Shaping a minibinder against sarcosine oxidase subunit gamma

The starting design is a 66-residue minibinder that lays its fourth strand alongside a loop near the N-terminus of its target, the gamma subunit of sarcosine oxidase from Rhodobacterales. All structures and binding effects described here are computed, not measured.

Target sequence: MAESELNLIATPPCAGLLPLSIGTVTASEEPSCALTSIAPYRGQEGALSDALKNAHGMAWPKPGRMTGKAGARALWFGQGQALLVGPAPDAGLARHAALTDQSDAWAMVRLSGAGAQDVLARLTPLDLRRGSFKRGHTARTEIAHMMGSLTRLGEEAFLILVFRSMAATLAHDLETAMQSVAARKRL

Starting binder sequence: MRIEIEKDRALIEVGELVILYIRFRGQRYAYLSIRNGSYLSLPEEEKERYEAIAREAVAYVEKLMQ

Here is the predicted structure of the unmutated complex.
């Protein structure tokens, strides 16, 4: 009788769990990239915003907003904090802000397709109507009983972040919600 | 070393190394990550060191989980 081998795994957090396509909705793991938490020093917000523009092409985001575009985004990530998504941070930013490499800290999932909003409506208390939560809006909010980050990327596309250790829980809850939305549409 | 144990899983922290240990369907998994960084970006020699640390940490925690 042989004991099982210990499987050491250093893969993206949703490997083997995503992608999922159910009905018209797809949940997929975003490609790995640098994730840097940026917290400006007191009085340095303006200089930090200029440095971000010069180095990475986006301004410091106002509360509840994302700046930038695919490949280089800054997400408002709570009071006094943003998450830089995509590029490795320019070294010059450190003169104006505390930088923390959080690349391994988050699972990052794209939810897209007709019905994506209905799926999320089952998982978050946030008002997701397009007049209330617009393209480029972001919120730190509960998602399936986990604190996370939700960003609208487009009409039927959303970006979800949860702590890496919660990736399997998120994938399972998304699957269940996607199944429910698909079943309801058939009624 | 910090250890948080639940029924079939444990979160183990050894310095910057973060290990999510899971038992599932008779299989044993240890997912490796870095608290403030990227595990996959580490030099190969450092990954090998962390793998050795992870194996020892898991062996210790398995005794606690019974």
């Amino acid at each position: 009788m042989a004991e099982s081998e210990l499987n050491l795994i250093a893969t993206p957090p949703c490997a083997g769990l995503l992608p999922l396509s159910i009905g018209t909705v797809t949940a997929s793991e975003e490609p790995s990239c640098a994730l840097t938490s940026i917290a400006p020093y007191r009085g340095q917000e303006g200089a930090l915003s200029d440095a971000l523009k010069n180095a990475h092409g986006m301004a410091w985001p106002k509360p509840g907003r994302m700046t930038g575009k695919a490949g280089a985004r800054a997400l408002w990530f709570g009071q006094g904090q943003a998450l830089l998504v995509g590029p490795a941070p320019d070294a010059g930013l450190a003169r104006h802000a505390a930088l923390t490499d959080q690349s391994d800290a988050w699972a990052m999932v794209r939810l897209s397709g007709a019905g994506a909003q209905d799926v999320l409506a089952r998982l978050t208390p946030l008002d997701l109507r397009r007049g209330s939560f617009k393209r480029g809006h972001t919120a730190r909010t509960e998602i399936a009983h986990m604190m996370g980050s939700l960003t609208r990327l487009g009409e039927e596309a959303f970006l979800i972040l949860v702590f890496r250790s919660m990736a399997a829980t998120l994938a399972h809850d998304l699957e269940t919600a996607m199944q429910s939305v698909a079943a309801r549409k058939r009624l | 070393m910090r250890i948080e144990i639940e029924k079939d899983r444990a979160l183990i922290e050894v310095g910057e190394l973060v290990i999510l240990y899971i038992r599932f369907r008779g299989q044993r998994y240890a997912y490796l990550s870095i608290r403030n960084g990227s595990y996959l970006s580490l030099p190969e020699e450092e990954k090998e060191r962390y793998e050795a640390i992870a194996r020892e940490a898991v062996a210790y925690v398995e005794k606690l989980m019974q």

Binder Arg28, Ala30 and Leu32 pair their backbones with that of the target at Asn7 and Ile9. Binder Tyr21 and Val58 rest against target Leu6, while binder Glu51 and Arg55 meet Leu8. The end of the fourth strand and the loop after it reach a second patch around target Asp101 and Asp104. Each candidate is built from, and compared with, the best design so far, called the parent sequence.

The first candidate changes binder Leu20 to Gln, and predicted affinity falls sharply relative to the parent sequence. Leu20, on the third strand, only grazes target Ser165, and the variant cannot be placed reliably. So slight a contact does not explain so large a loss.

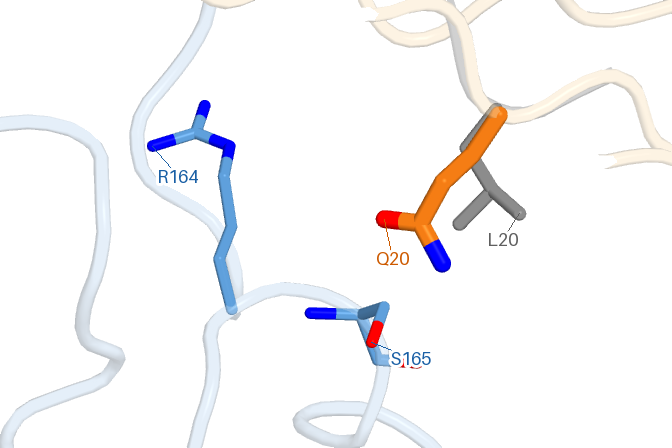
Binder Leu20 to Gln is overlaid on the parent's pose near target Arg164 and Ser165, with the old side chain gray, the new one orange and target residues blue. Only one of the repeated predictions is pictured each time, with dashes for its possible hydrogen bonds; the text counts only contacts that most of the models share.

Changing binder Tyr31 to Phe is a predicted regression. Tyr31, on the fourth strand, lies against target Ile9, whereas the variant's placement is uncertain. Phenylalanine lacks only the hydroxyl, which suggests that a polar group is useful here, although the tyrosine shows no hydrogen bond to the target.

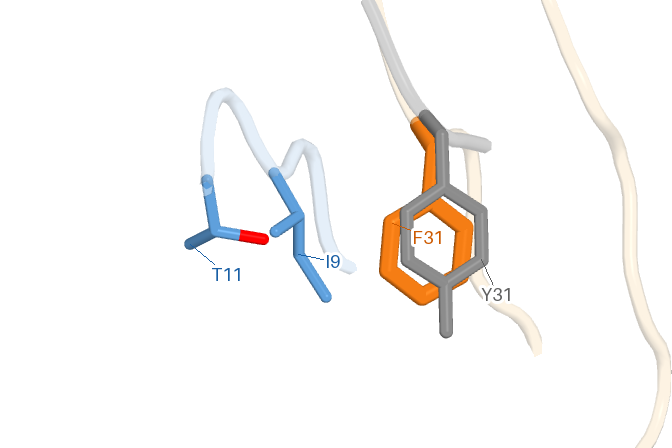
Binder Tyr31 to Phe is shown beside target Ile9 and Thr11.

A candidate combining binder Leu20 to Gln, Ile22 to Ser and Ile34 to Leu is computed to bind worse. In the parent, Ile22 has no lasting target contact, and Ile34 bonds to target Asp104 through its backbone. No dependable structure emerges to show which substitution is costly.

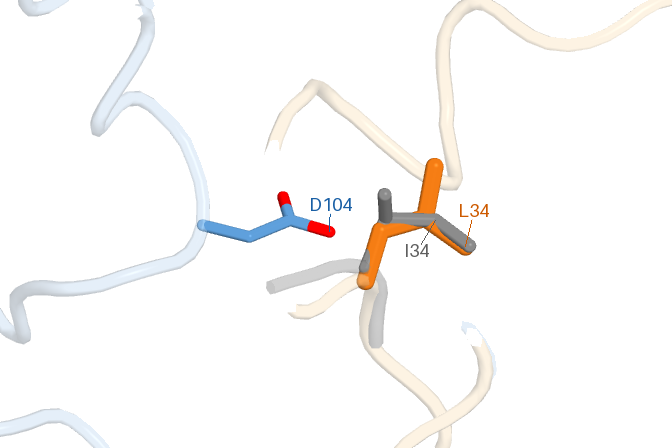
Binder Ile34 to Leu is shown with target Asp104.

With binder Leu20 to Gln, Tyr29 to Asp and Asn36 to Asp, the modelled strength of binding shrinks greatly. Tyr29 normally covers target Asn7 and Ile9, and Asn36 touches target Thr100. The new contacts are unresolved, but losing an aromatic surface and adding negative charge near an acidic target loop could both contribute.

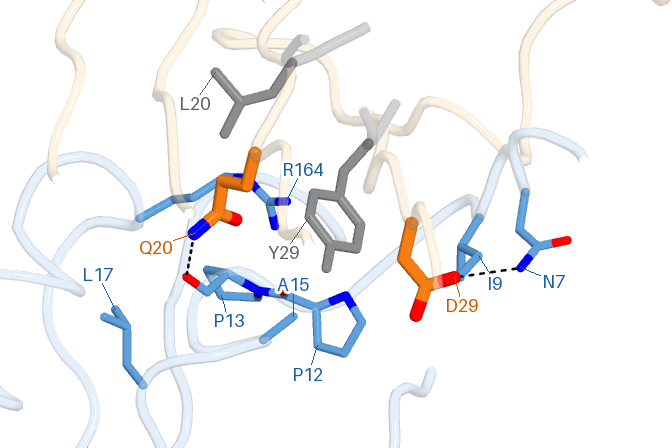
Binder Tyr29 to Asp and Leu20 to Gln appear with target Asn7, Ile9, Pro12, Pro13 and Arg164.

Together, binder Leu20 to Gln, Tyr31 to Thr and Ser33 to Ala seem to enhance predicted affinity greatly, and this candidate becomes the parent sequence. Where tyrosine simply leaned on target Ile9, Thr31 hydrogen bonds to the target backbone at Ile9 and Thr11, bonds to the Thr11 side chain and touches Ala10. Binder Gln20 bonds to target Thr11 and the backbone of Pro12, and rests on Pro13. Binder Ala33 keeps the serine's contacts with target Asp104 and Arg164.

Elsewhere, binder Glu6 gains a hydrogen bond to target His172, and binder Arg9 gains one to the Pro13 backbone. The binder gives up backbone bonds from Leu32 to target Ile9 and from Gly37 to target Asp101, along with the contact between its Tyr39 and target Ala10. Since Gln20 alone is unfavorable, its value evidently depends on its neighbors. Perhaps removing the bulky tyrosine lets the target loop approach both polar side chains, but no single substitution can take the credit.

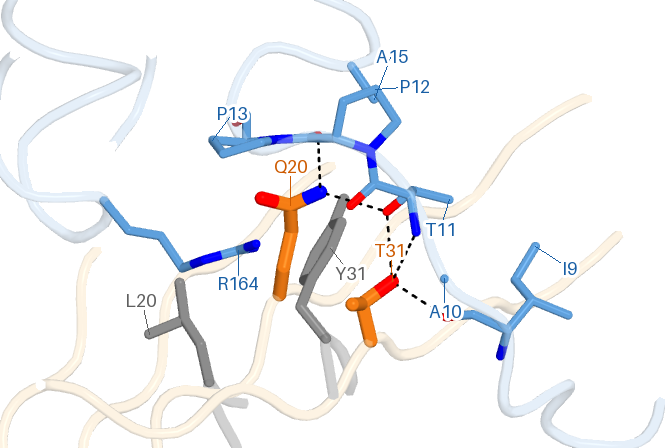
Binder Tyr31 to Thr and Leu20 to Gln are shown along target Ile9 through Pro13.

Changing binder Ser38 to Asn is a predicted improvement, and it is carried forward into the parent sequence. The serine, in the loop after the fourth strand, scarcely reaches target Asp101 and Asp104. Asparagine hydrogen bonds to Asp101 and fits against both that residue and target Ser103, so its longer side chain probably spans a gap that serine leaves open.

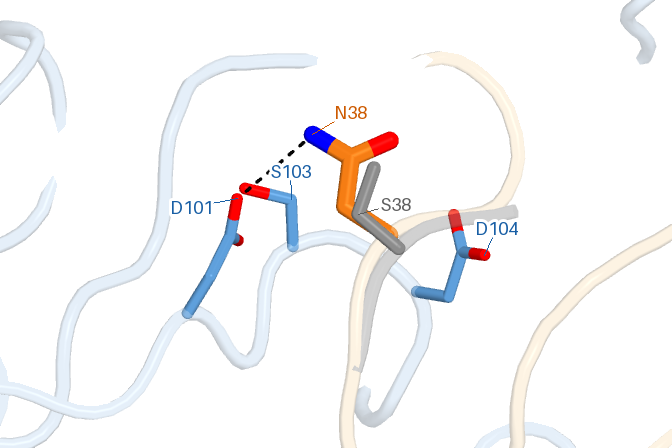
Binder Ser38 to Asn is shown with target Asp101, Ser103 and Asp104.

Against this parent, binder Arg9 to Tyr, Ala30 to Ile and Asn38 to Arg give far worse predicted binding. Arg9, on the second strand, bonds to the target backbone at Pro13 and Ala15. Ala30 sits against target Leu6 within the backbone pairing, and Asn38 holds target Asp101. The variant finds no convincing placement, and either lost hydrogen bonds or crowding by isoleucine might be responsible.

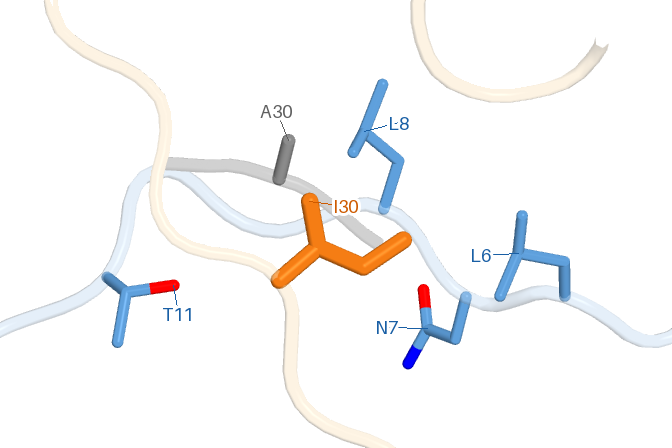
Binder Ala30 to Ile appears beside target Leu6, Asn7, Leu8 and Thr11.

For the candidate with binder Glu4 to Gln, Glu51 to Asn and Arg55 to Asn, the computed strength of binding persists, and the parent is retained. On the first strand, Gln4 turns a glancing contact with target Ser165 into a bond to its backbone. On the helix, Asn51 still meets target Leu8, and Asn55 settles against Leu6, which the arginine only brushed. Binder Gln20 trades its bond to target Thr11 for one to Arg164. The contacts shift without apparent net benefit.

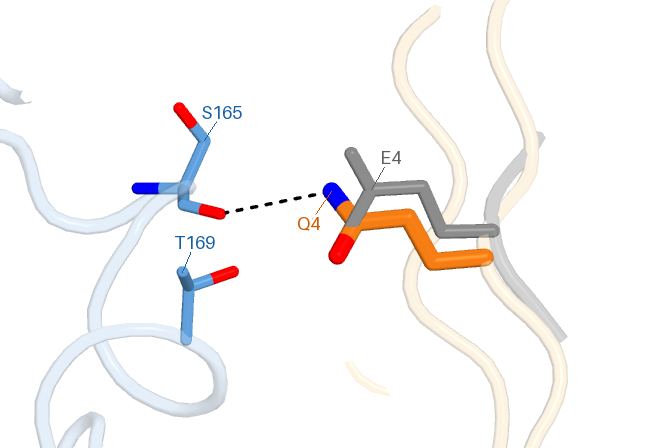
Binder Glu4 to Gln is shown near target Ser165 and Thr169.

Changing binder Ala33 to Val seems to diminish predicted affinity severely. Alanine nestles against target Asp104 and Arg164, while valine yields no trustworthy complex. Because serine also fits here, the likely explanation is that the space admits a small side chain but not a branched one.

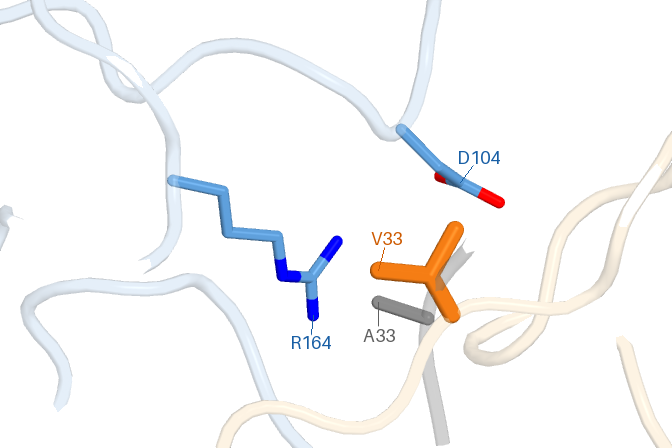
Binder Ala33 to Val is shown with target Asp104 and Arg164.

With binder Glu4 to Phe, Arg28 to Gln and Tyr39 to Trp, expected affinity drops far below that of the parent sequence. Arg28 bonds to the backbone of target Ser4 and lies along Ser4 and Leu6. Glu4 hardly touches the target, and Tyr39 uses its backbone to hold target Asp104. Losing the reach of arginine is one plausible cause, but the variant's arrangement is too uncertain to tell.

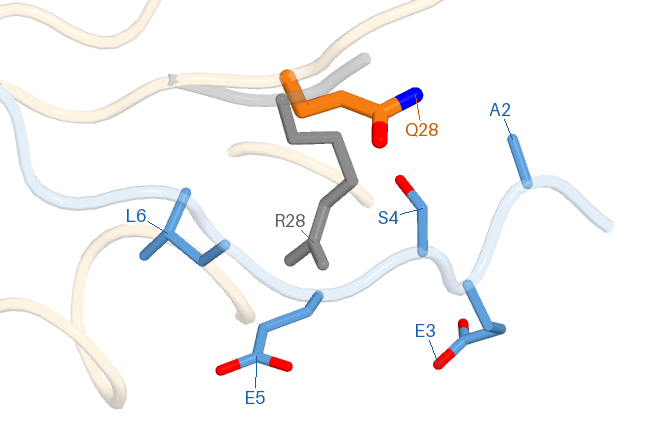
Binder Arg28 to Gln is overlaid on the parent's pose beside target Ala2 through Leu6.

Changing binder Ser41 to Ala makes essentially no difference to predicted binding and is not kept. This loop serine only skims target Asp101, and alanine makes no persistent contact, so the hydroxyl appears to contribute little.

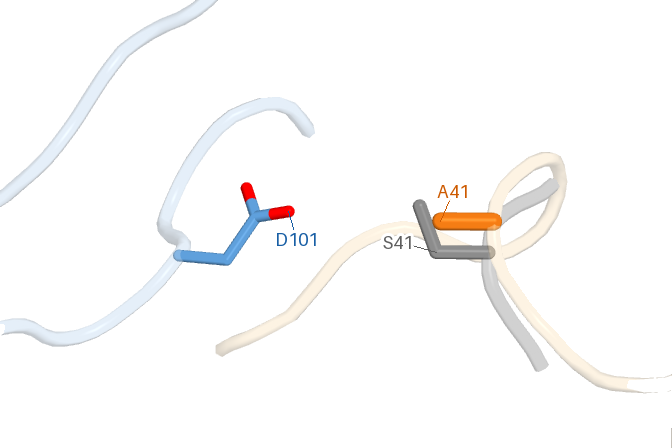
Binder Ser41 to Ala is shown near target Asp101.

The candidate with binder Glu13 to Ser, Ile22 to Thr and Arg28 to Leu is modelled as binding much worse. Glu13 lightly touches target Ser165, as Ile22 does target Thr11 and Ala15, and their replacements cannot be located with confidence. Leucine cannot reproduce the arginine's side-chain bond to target Ser4, though the other substitutions might also disturb the binder's own sheet.

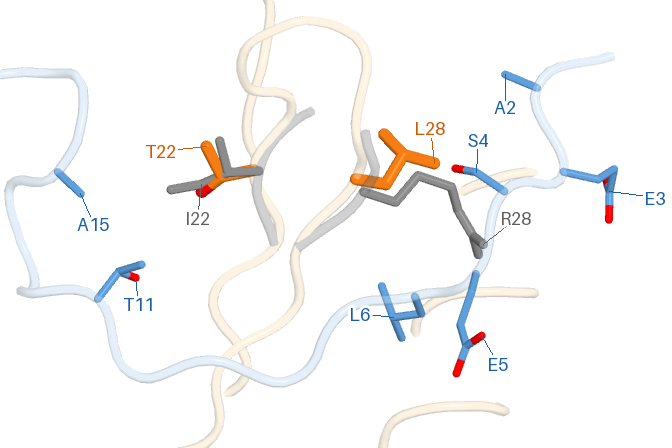
Binder Arg28 to Leu and Ile22 to Thr are overlaid on the parent's pose near target Ser4, Leu6, Thr11 and Ala15.

With binder Gln20 to Tyr, Ala30 to Val and Ile34 to Lys, the predicted strength of binding shrinks drastically. Tyrosine removes the amide that bonds to target Thr11 and Pro12, valine adds bulk beside target Leu6, and lysine puts a charge on a residue whose backbone holds target Asp104. No clear binding geometry remains, and any of these could be the cause.

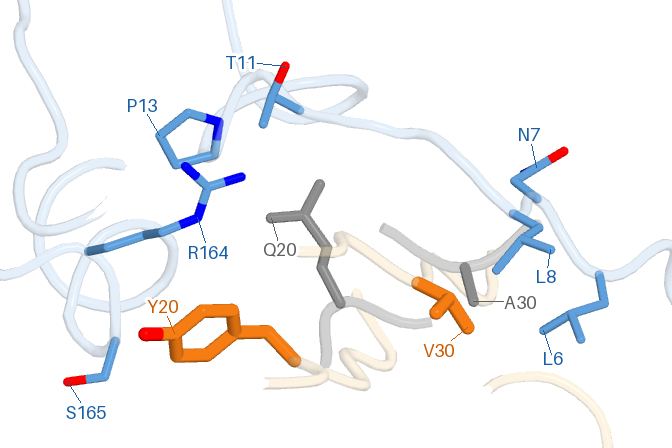
Binder Ala30 to Val and Gln20 to Tyr appear with target Leu6, Asn7, Thr11, Pro13 and Arg164.

Changing binder Thr31 to Asn seems to leave predicted affinity intact, and threonine stays. Asparagine keeps the bonds to the side chain and backbone of target Thr11, and bonds to the backbone of Pro12 in place of Ile9. Either compact polar residue can apparently serve.

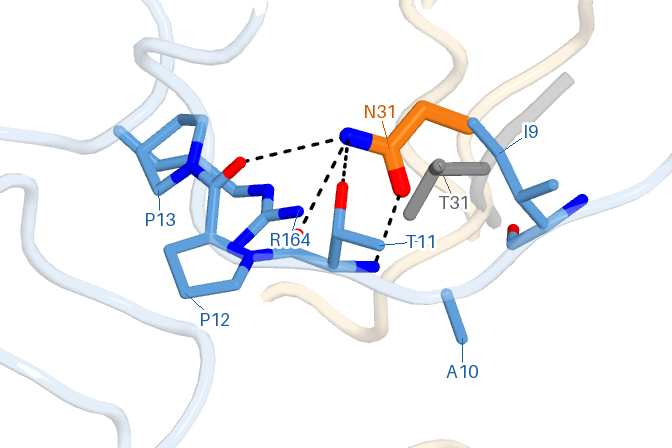
Binder Thr31 to Asn is shown with target Ile9 through Pro13 and Arg164.

When binder Arg9 changes to Val, computed affinity decreases steeply. Arginine reaches the target backbone at Pro13 and Ala15 and leans on Leu17, whereas the variant has no well-defined position on the target. Valine is short and has no side-chain donor, so both reach and hydrogen bonding probably matter.

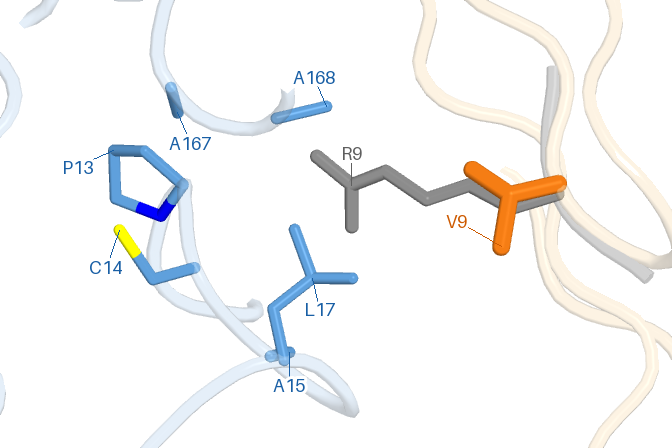
Binder Arg9 to Val is overlaid on the parent's pose near target Pro13, Ala15 and Leu17.

Changing binder Tyr39 to Thr is a predicted step back from the parent sequence. The backbone bond to target Asp104 survives, but binder Arg9 loses its bond to the backbone of target Pro13. The local contact does not explain the loss, so the ring may help indirectly to position the binder.

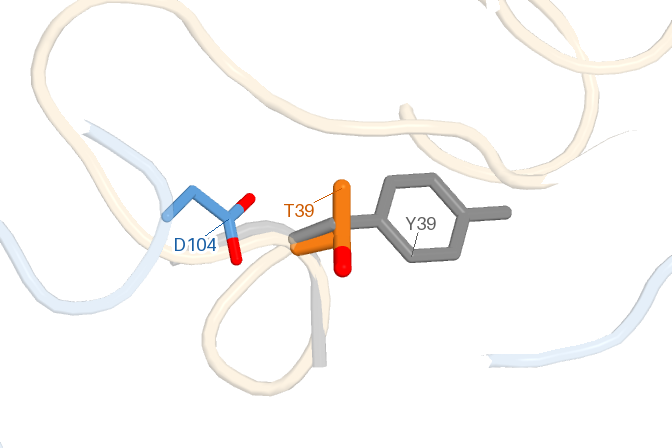
Binder Tyr39 to Thr is shown with target Asp104.

The best design overall carries Leu20 to Gln, Tyr31 to Thr, Ser33 to Ala and Ser38 to Asn. It has a confidently modelled interface and is predicted to bind far better than the starting design.

Final binder sequence: MRIEIEKDRALIEVGELVIQYIRFRGQRYATLAIRNGNYLSLPEEEKERYEAIAREAVAYVEKLMQ

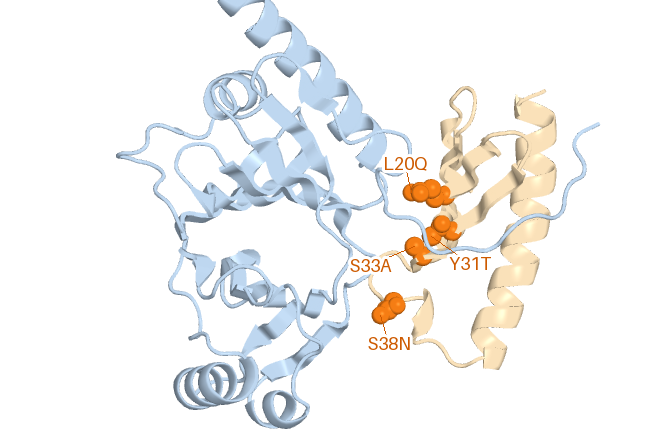
The whole final complex shows the target in pale blue and the binder in pale orange, with side chains that differ from the start as orange spheres.

The predictions favor a binder whose fourth strand pairs with the target's N-terminal loop, with binder Tyr21, Tyr29, Ala30 and Val58 covering target Leu6 and Ile9. Around target Thr11, they favor binder Gln20 in combination with a compact polar residue, Thr or Asn, at position 31 and a small Ala at 33. They also favor a long hydrogen-bond donor, Arg, at binder position 9, Asn at 38 to reach target Asp101, and Tyr over Thr at 39.

The clearest substitutions to avoid are valine at binder position 9 or 33, and Gln20 without its accompanying changes. Enlarging Ala30 or replacing Arg28 or Tyr29 also looks unfavorable, although that evidence comes only from combined substitutions.